Engineer: This site sets a mixed chemical problem. Exposed aromatic and greasy side chains need covering, yet positive and negative charges sit among them, so a purely oily surface leaves charges unanswered and a purely polar one leaves the grease bare. The target is a DUF5025 domain-containing protein from Bacteroidota, and the binder is a 75-residue helical minibinder.

Target sequence: MNKLKLIIVLSIAILFSSCSEDKDTEPIIQTGNGFNYKGSFYSVDKAFIKDFNIIDNESSKIAIVLSNVNPSRTTPKWGGVNYFYFAFEGTNVIEGTITPVPEYSIRENADFENFSILAGNTILRHNDPRVSNIAISSSVNIKSISIDEIDLDFEFTRPDGEIITGSYKGTYE
Starting binder sequence: MSEEERQREEAKAFLRRLAERWRERDPRVARLLEEIAEVVDKHPEKVKEDLQFADEFIGEISEEFLRKIAEKLRQ

Modelled complex:
Amino acid sequence: MNKLKLIIVLSIAILFSSCSEDKDTEPIIQTGNGFNYKGSFYSVDKAFIKDFNIIDNESSKIAIVLSNVNPSRTTPKWGGVNYFYFAFEGTNVIEGTITPVPEYSIRENADFENFSILAGNTILRHNDPRVSNIAISSSVNIKSISIDEIDLDFEFTRPDGEIITGSYKGTYE
Amino acid sequence: MSEEERQREEAKAFLRRLAERWRERDPRVARLLEEIAEVVDKHPEKVKEDLQFADEFIGEISEEFLRKIAEKLRQ
């Protein structure tokens, strides 16, 4: 009992030490930021929020992308991309639940080439030509949003009954 | 050339390049991008940034989205 508890505590302490005290180490990868699908976890550690409002204070498309890469870099090709996109009409991002979600794309192990997502492992896509990839239910809950951080969770259901659940808490660009 | 004129010309050039990228994929989207390039006068940096993000990071640009942009540019 005590030896097992010590091992678990030591593992947790290592993670906390990396998270809170390191001045000269790499940024902490936020474990648990990601989504679950068919018993696998697909991490995302980057978030991007885009407000497409050209004229001040008018409602527009607001898009949120979570991924494990930044595809706007000059690198021509990326593999193994985890990708969660959703969008809605609004003036800003505020706390609350969005259901149903009007626009979305959820992919795992995808490829980016020439700044575009290639057809990869599409889990769900709101305008997918295949009905099997269009969600029968969708929800995003924005728990908090500030100038620096967003905290959200989500649940999408496929027509075959498989469920995608996930969360992100962290900074955004 | 003023900074504003330079930004307009850069946005027009970007939009025409983006139209070229989309011509084979969706010629109606490409045509709308060229139309926006002709009318972009106000907010050239915002239009360029928004469409770059949509093309590069979302990977989807719809006719409806572009029509809304064009309407807002005409006020």
């Amino acid at each position: 009992m005590n030896k097992l508890k010590l091992i678990i505590v030591l593992s947790i302490a290592i993670l906390f030490s990396s998270c809170s005290e390191d001045k000269d180490t790499e940024p902490i990868i936020q474990t648990g930021n990601g989504f679950n699908y068919k018993g696998s976890f697909y991490s995302v550690d980057k978030a991007f929020i885009k407000d497409f409002n050209i004229i001040d204070n008018e409602s527009s498309k607001i898009a949120i992308v979570l991924s494990n890469v930044n595809p706007s870099r000059t690198t021509p090709k990326w593999g193994g991309v985890n990708y969660f996109y959703f969008a809605f009409e609004g003036t800003n991002v505020i706390e609350g639940t969005i259901t149903p979600v009007p626009e979305y794309s959820i992919r795992e192990n995808a490829d980016f080439e020439n700044f575009s997502i290639l057809a990869g492992n599409t889990i769900l896509r709101h305008n997918d030509p295949r009905v099997s990839n269009i969600a029968i239910s969708s929800s995003v809950n924005i728990k908090s949003i500030s100038i620096d951080e967003i905290d959200l969770d989500f649940e999408f259901t496929r027509p075959d009954g498989e469920i995608i659940t996930g969360s992100y808490k962290g900074t955004y660009e | 050339m003023s900074e504003e004129e330079r930004q307009r010309e850069e946005a027009k050039a970007f939009l025409r390049r983006l139209a070229e990228r989309w011509r084979e994929r969706d010629p109606r989207v490409a045509r709308l991008l060229e139309e926006i390039a002709e009318v972009v006068d106000k907010h050239p940096e915002k239009v360029k940034e928004d469409l770059q993000f949509a093309d590069e990071f979302i990977g989807e640009i719809s006719e409806e989205f572009l029509r809304k942009i064009a309407e807002k540019l005409r006020q």

Analyst: On the target, Phe48, Phe52, Ile54, Ile55, Val65 and Pro71 supply the grease, Lys50 and Arg125 the positive charge, and Glu58 a negative one. The binder answers mainly with its third helix, helped by helices 1 and 4. Everything here is computed, not measured: a model predicts each complex and scores its interface, and the changes in binding come from those scores.

Engineer: Take Lys46Val on helix 3 with Ile69Asn on helix 4. After these mutations, how well does the binder bind?

Analyst: Probably far less well than before, so the starting design remains the parent sequence. In it, Lys46 hydrogen-bonds to the backbone of the target's Asp51, although it also sits near the like-charged Lys50, and Ile69 packs against the target's Ile54. The model finds no reliable placement for the double mutant. A plausible reason is that valine cannot make the lysine's hydrogen bond and asparagine is a poor match for Ile54, but the trial cannot separate the two.

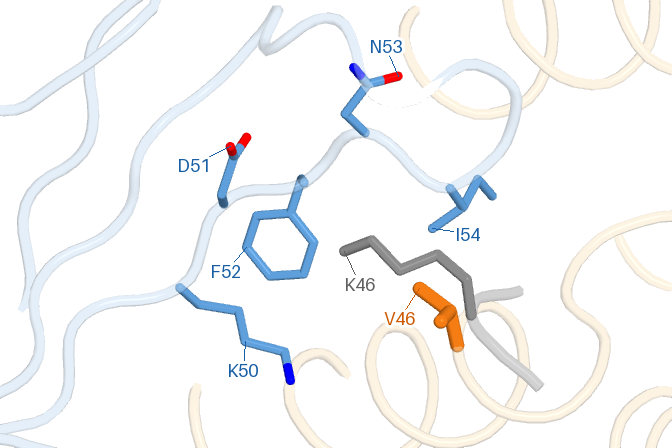
Close-up of Lys46Val, with the old side chain in gray, the new one in orange, and target residues Lys50, Asp51, Phe52, Asn53 and Ile54 in blue. Each close-up shows one of several predicted models, with close polar atoms joined by dashes; the discussion ignores those that don't recur across predictions.

Engineer: Next, His43Tyr in a loop and Asp50Asn on helix 3. Does this variant retain less affinity for the target than the parent sequence?

Analyst: No, it is predicted to hold more, and it becomes the parent sequence. Tyr43 touches the target's Ile55 as well as Ile54, which His43 already reaches. Asp50 has a salt bridge with the target's Lys50; Asn50 replaces it with a hydrogen bond, adds hydrogen bonds to the backbone of Phe52 and Asn53, and still packs on Phe52. The gain may reflect the larger aromatic ring, the extra hydrogen bonds, or both.

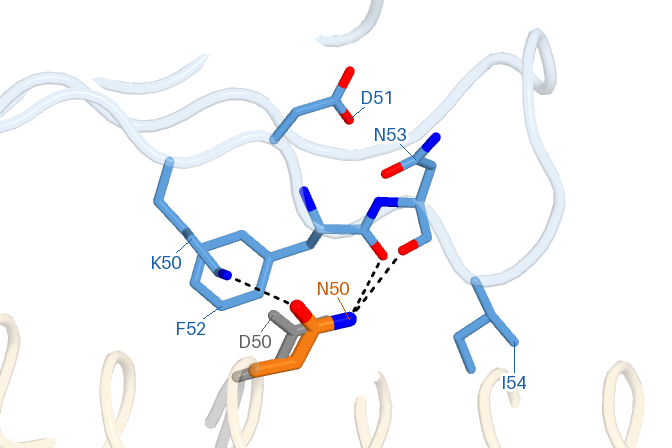
Close-up of Asp50Asn with target residues Lys50, Asp51, Phe52, Asn53 and Ile54.

Engineer: Now Ala54Ser on helix 3 with Glu60Arg in the loop after it. Does the variant still hold onto the target as well as before?

Analyst: No, the model expects it to hold on far less well, and the parent sequence stands. Glu60 forms a salt bridge with the target's Arg125, whereas Arg60 puts a second positive charge beside it. Ala54 packs on the target's Phe52, which Ser54 only grazes. Charge repulsion at Arg125 is a likely contributor, though the serine's share is unknown.

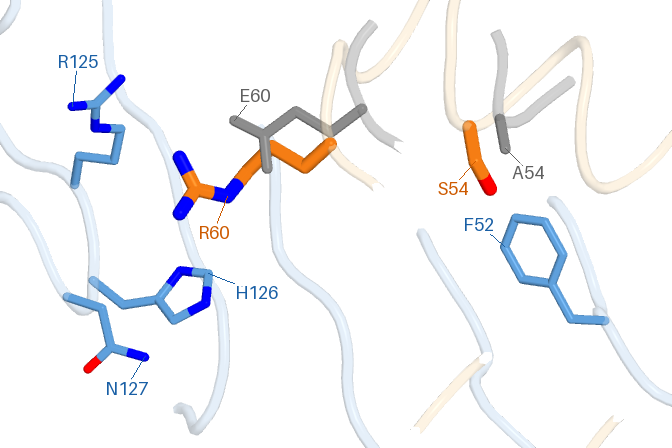
Close-up of Glu60Arg and Ala54Ser with target residues Phe52, Arg125, His126 and Asn127.

Engineer: Should Phe53Gln and Phe57Ile, both on helix 3, go into the affinity-maturation round?

Analyst: No; together they seem to undermine the predicted binding, and the parent sequence is unchanged. Phe53 packs on the target's Phe48, Lys50 and Phe52, while Gln53 keeps only Lys50, with an added hydrogen bond. Ile57 still covers Phe48 and Pro71 but loses the backbone hydrogen bond that Phe57 makes to Tyr83. New polar contacts elsewhere, including one from Glu49 to Lys50, do not rescue the score. Lost greasy cover at position 53 probably matters, but the pair cannot be split.

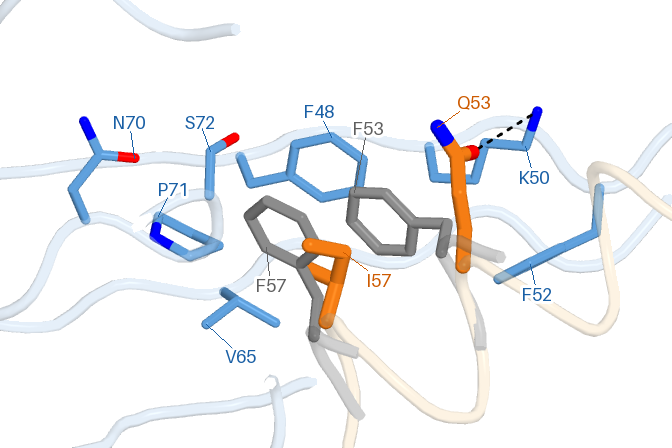
Close-up of Phe57Ile and Phe53Gln with target residues Phe48, Lys50, Phe52, Val65, Asn70, Pro71 and Ser72.

Engineer: On helix 4, so if I introduce Phe65Pro and Lys72Met, does binding go down?

Analyst: Yes, it drops a long way in the prediction, and the parent sequence stays. Phe65 packs on the target's Phe52; Pro65 touches Lys61 instead. Lys72 packs on Ile54 and pairs with the target's Glu58, and Met72 keeps only the Ile54 contact. Proline commonly disrupts helices, which could account for much of the damage, but the lost salt bridge may add to it.

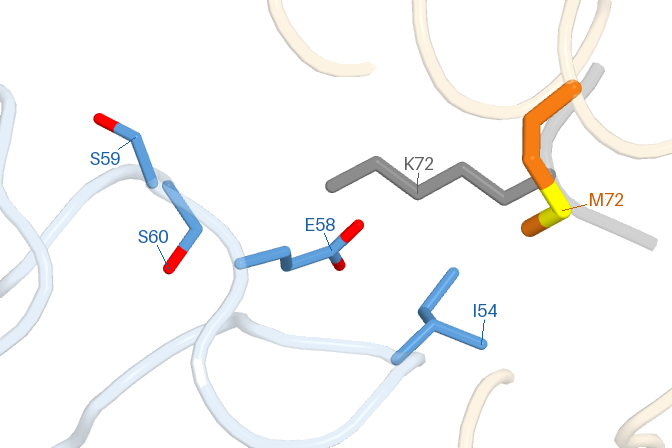
Close-up of Lys72Met with target residues Ile54, Glu58, Ser59 and Ser60.

Engineer: Back on helix 3, I was wondering whether you might tell me if Asn50Asp with Phe57Asn makes this a weaker binder of the target.

Analyst: Yes, a much weaker binder by prediction, and the parent sequence is kept. Asn50 hydrogen-bonds to the target's Lys50 and to the backbone of Phe52 and Asn53; Phe57 packs on Phe48 and Pro71. The double mutant has no dependable pose, so its new contacts cannot be read. Asp50 is also present in the starting design, so it is not ruinous in itself there. Short, polar Asn57 offers little to cover Phe48, which may weigh more.

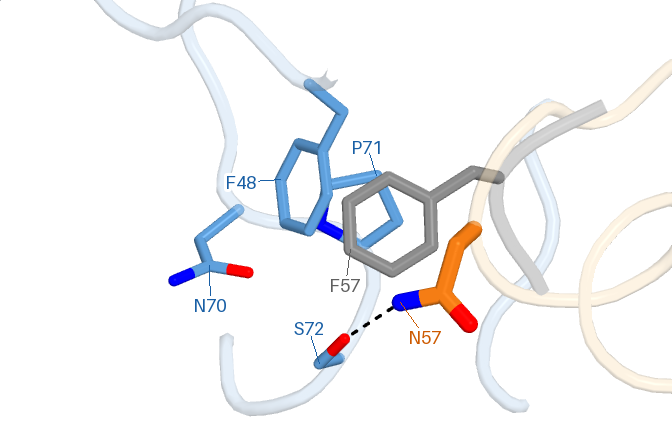
Close-up of Phe57Asn with target residues Phe48, Asn70, Pro71 and Ser72.

Engineer: A single mutation, then: Lys46Asp on helix 3. How well does the binder bind after it?

Analyst: Probably far less well than before, so the parent sequence does not change. Lys46 currently lies against the target's Asn53 and Ile54. With Asp46 the model cannot settle on a pose. Since the target's Lys50 is nearby, a negative charge might have been expected to help, so charge alone does not explain the result. The shorter side chain may simply lose the lysine's packing.

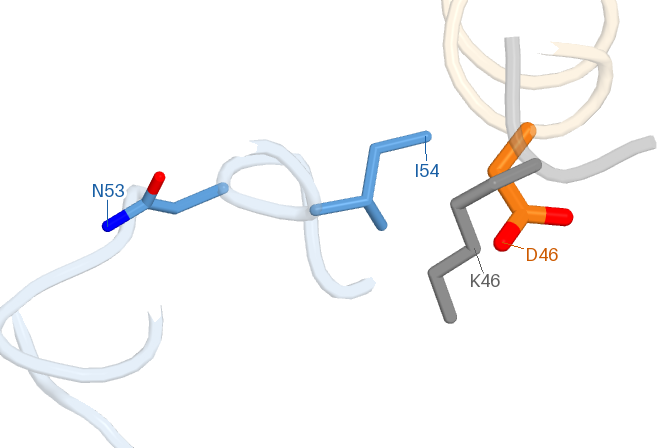
Close-up of Lys46Asp with target residues Asn53 and Ile54.

Engineer: Consider Asn50Val and Phe57Trp, again on helix 3. Does the variant retain less affinity for the target than the parent sequence?

Analyst: Yes, it is predicted to retain far less, and the parent sequence holds. Asn50 supplies hydrogen bonds to Lys50 and to the backbone of Phe52 and Asn53, none of which a valine side chain can make. Phe57 packs on Phe48 and Pro71, and Trp57 is larger. No trustworthy pose emerges, so the lost hydrogen bonds are a reasonable suspect rather than a demonstrated cause.

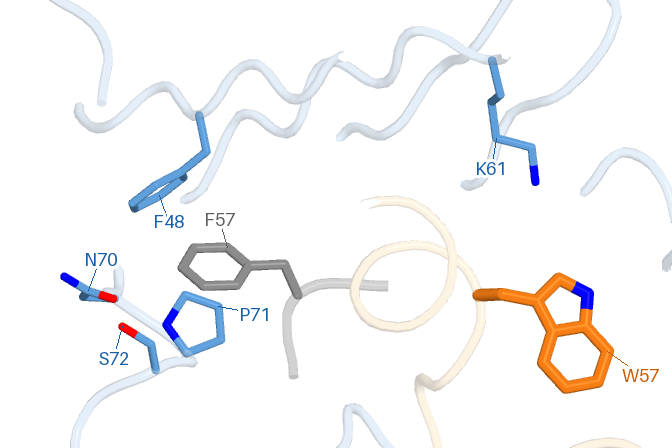
Close-up of Phe57Trp, the variant laid onto the earlier design's pose, with target residues Phe48, Lys61, Asn70, Pro71 and Ser72.

Engineer: With position 57 changed alone, to Phe57Lys, does the variant still hold onto the target as well as before?

Analyst: Yes, and even better, according to the model; Phe57Lys joins the parent sequence. Lys57 still packs on the target's Phe48 and Pro71 and keeps the backbone hydrogen bond to Tyr83, while its side chain gains a hydrogen bond to Asn70. Nearby, Glu49 now pairs with the target's Lys50, though Asn50 gives up its own bond to that lysine. The likely advantage is that lysine's long carbon chain can cover grease while its charged end meets polar groups.

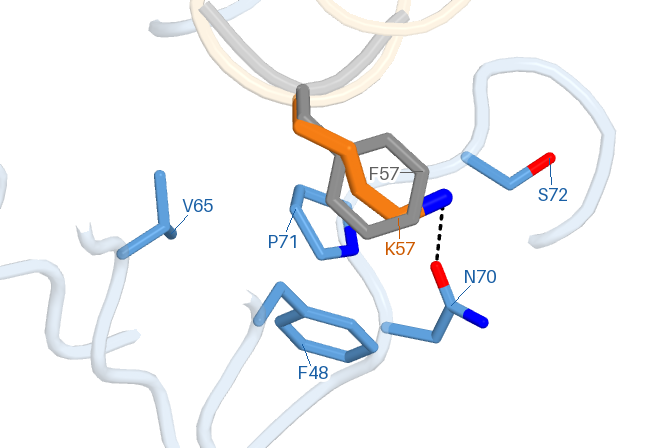
Close-up of Phe57Lys with target residues Phe48, Val65, Asn70, Pro71 and Ser72.

Engineer: Should Lys72Leu, on helix 4, go into the affinity-maturation round?

Analyst: No; it seems to undermine binding in the prediction, and the parent sequence stays put. Leu72 still packs on the target's Ile54 but cannot form Lys72's salt bridge with Glu58. Lys57 also loses its hydrogen bonds to Asn70 and Tyr83 in this model. As the only mutation, Lys72Leu owns the result, and the missing charge pair is the simplest explanation.

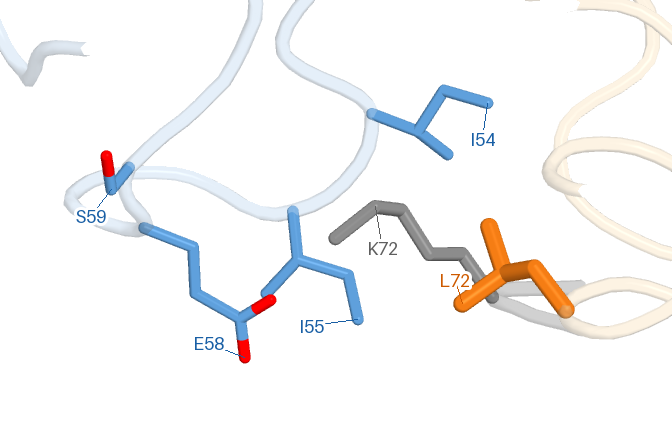
Close-up of Lys72Leu with target residues Ile54, Ile55, Glu58 and Ser59.

Engineer: Now Val47Ile on helix 3 and Phe65Tyr on helix 4. So if I introduce both, does binding go down?

Analyst: No, it goes up in the prediction, and both enter the parent sequence. Residue 47 makes only marginal contact with the target's Ile54, as valine or as isoleucine. Tyr65 keeps Phe65's packing on the target's Phe52 and adds a hydrogen bond to that residue's backbone. The added hydroxyl offers the clearer explanation, but Ile47 is not tested apart from it.

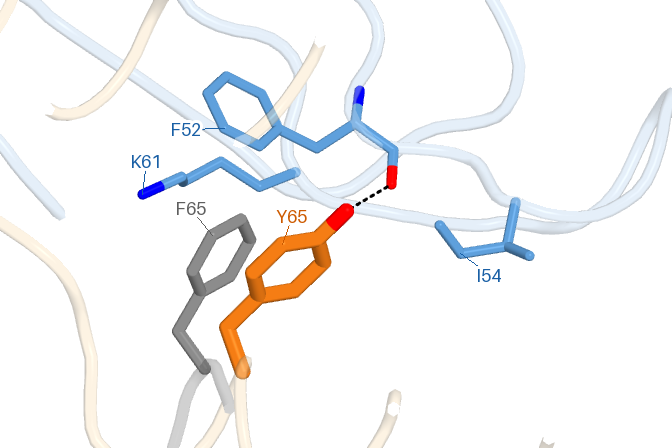
Close-up of Phe65Tyr with target residues Phe52, Ile54 and Lys61.

Engineer: I was wondering whether you might tell me if Ala54Ser on helix 3 plus Tyr65Glu on helix 4 makes this binder a weaker binder of the target.

Analyst: Yes, far weaker as modelled, and the parent sequence remains. Ala54 and Tyr65 both pack on the target's Phe52, and Tyr65 also hydrogen-bonds to its backbone. The variant yields no pose worth interpreting. Replacing an aromatic ring with a charged side chain against Phe52 probably hurts, though Ser54 may contribute.

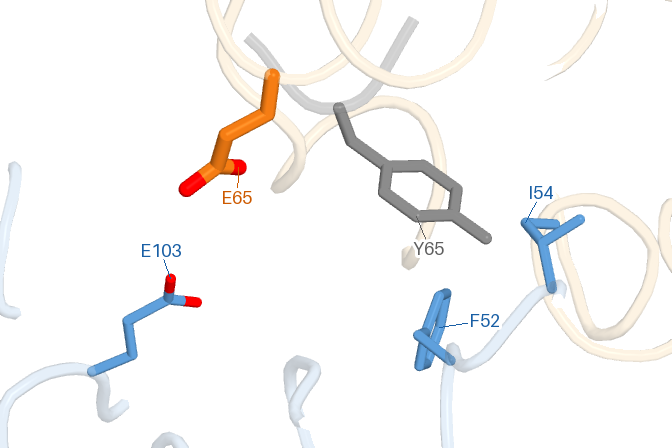
Close-up of Tyr65Glu, the variant laid onto the earlier design's pose, with target residues Phe52, Ile54 and Glu103.

Engineer: After Asn50Met on helix 3 and Lys72His on helix 4, how well does this binder bind?

Analyst: Probably less well than before; the parent sequence is retained. Met50 gains packing, touching the target's Asn53 and Ile54 as well as Phe52, but loses Asn50's hydrogen bonds to the backbone of Phe52 and Asn53. His72 moves to Ile55 and drops the salt bridge with Glu58. More greasy contact evidently does not make up for the polar losses, whichever mutation costs more.

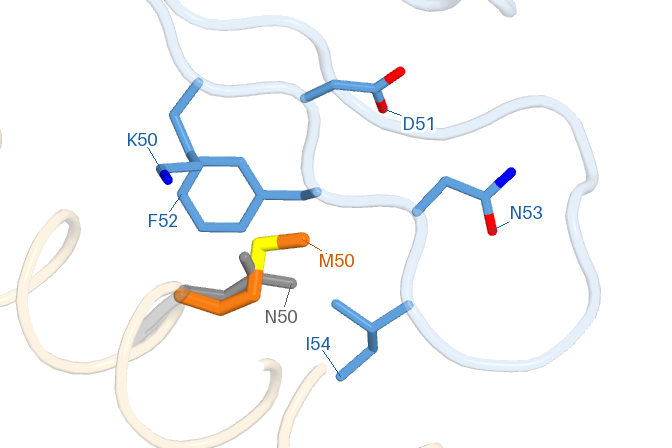
Close-up of Asn50Met with target residues Lys50, Asp51, Phe52, Asn53 and Ile54.

Engineer: Two more greasy replacements on helix 3: Phe53Val and Lys57Ile. Does the variant retain less affinity for the target than the parent sequence?

Analyst: Yes, it is expected to retain less, so the parent sequence is not replaced. Phe53 reaches the target's Phe48, Ile49, Lys50, Phe52 and Val65; Val53 reaches only Phe48 and Lys50. Ile57 still packs on Phe48 and Pro71 but forfeits Lys57's hydrogen bonds to Asn70, Ser72 and Tyr83. Smaller size at 53 and lost polarity at 57 both fit the decline, and their shares are unresolved.

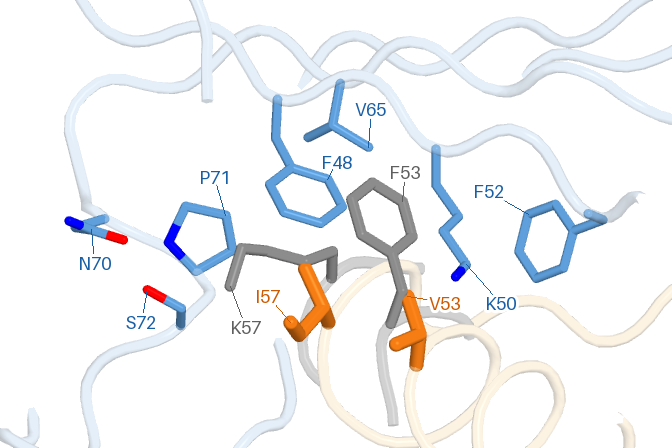
Close-up of Lys57Ile and Phe53Val with target residues Phe48, Lys50, Phe52, Val65, Asn70, Pro71 and Ser72.

Engineer: Try tyrosine twice: Arg21Tyr on helix 1 and Phe53Tyr on helix 3. Does the variant still hold onto the target as well as before?

Analyst: No, it is predicted to hold on far less well, and the parent sequence survives. Arg21 hydrogen-bonds to the target's Ser116 and to the backbone of Asn114, while Tyr21 scarcely meets Ser116. Tyr53 keeps Lys50 and Phe52 but loses Phe48, Ile49 and Val65. The whole binder also shifts. Phe53's greasy surroundings may not suit an added hydroxyl, but the loss of Arg21 is just as open to blame.

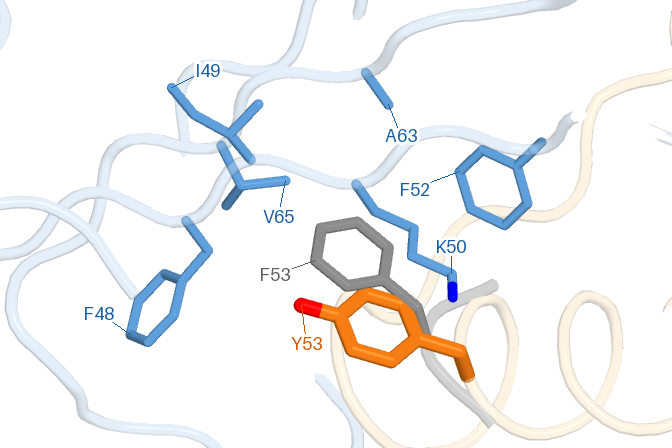
Close-up of Phe53Tyr with target residues Phe48, Ile49, Lys50, Phe52, Ala63 and Val65.

Engineer: Should Glu49Met and Phe53Met, both on helix 3, go into the affinity-maturation round?

Analyst: No; they seem to undermine binding in the model, and the parent sequence carries on. Glu49 has a salt bridge with the target's Lys50, but Met49 has no lasting contact. Met53 packs on Phe48 and Lys50, giving up Ile49, Phe52 and Val65. A new salt bridge from the binder's Asp26 to Arg125 does not compensate. The lost charge pair and the lost aromatic ring are both credible causes.

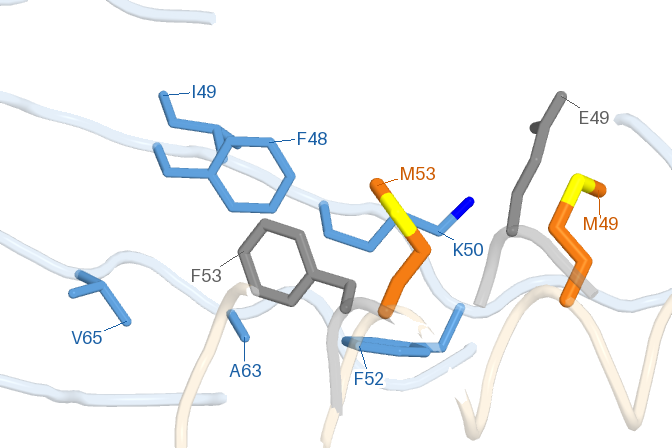
Close-up of Phe53Met and Glu49Met with target residues Phe48, Ile49, Lys50, Phe52, Ala63 and Val65.

Engineer: Then Glu4Arg on helix 1 and Lys48Arg on helix 3. So if I introduce these, does binding go down?

Analyst: No, it holds about steady in the prediction, and the parent sequence is left as it is. Neither position has a lasting contact with the target before or after mutation. That distance probably explains the small effect, even though Glu4Arg reverses a charge.

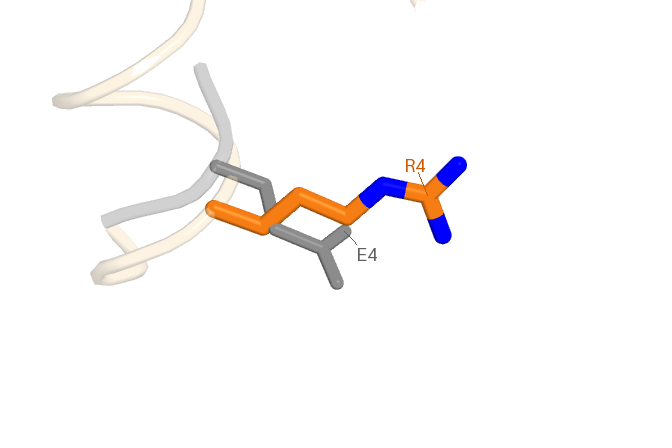
Close-up of Glu4Arg, with no target residue close enough to be drawn.

Engineer: Which sequence stands as the overall best, and what does it carry?

Analyst: It is the parent sequence left standing, with His43Tyr, Val47Ile, Asp50Asn, Phe57Lys and Phe65Tyr relative to the start. Its predicted binding is far better than the starting design's, and its modelled interface is confident. Whether it really binds is unknown.

Best binder sequence: MSEEERQREEAKAFLRRLAERWRERDPRVARLLEEIAEVVDKYPEKIKENLQFADEKIGEISEEYLRKIAEKLRQ

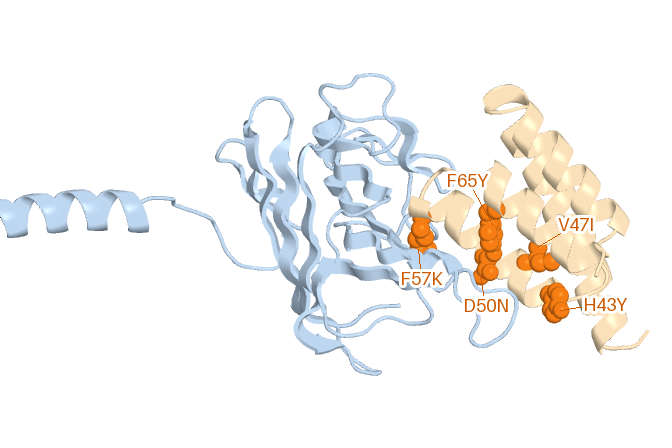
The whole final complex, target in pale blue and binder in pale orange, with side chains that differ from the start shown as orange spheres.

Engineer: So what does this target want from a binder?

Analyst: The predictions favor a helix 3 that mixes grease with polarity. Position 53 wants phenylalanine, buried among Phe48, Ile49, Phe52 and Val65 of the target: glutamine, valine, tyrosine and methionine all score worse, though always alongside another mutation. Position 57 wants a long side chain with a polar end. Lysine improves on phenylalanine by itself, while isoleucine, asparagine and tryptophan appear only in losing pairs.

Position 50 favors asparagine, which bonds to the target's backbone beside Phe52; aspartate, valine and methionine all sit in losing pairs. Lysine suits position 46, where aspartate alone is very damaging. Lysine also suits position 72, facing Glu58: leucine alone is worse, and methionine and histidine fare no better in pairs.

Around Phe52, an aromatic residue at 65 is favored, preferably tyrosine, and small, nonpolar alanine at 54 looks safer than serine. Tyrosine at 43 comes with a gain, but only together with Asn50. Charges should be matched: glutamate at 49 for Lys50, glutamate at 60 for Arg125. Arginine at 21 serves the polar patch at Asn114 and Ser116. The evidence for 21, 49, 54 and 60 comes only from paired mutations, so it is suggestive.

What to avoid is trading a polar contact for grease alone, placing like charge against Arg125, or putting proline in helix 4. Positions far from the target, such as 4 and 48, appear to offer little either way.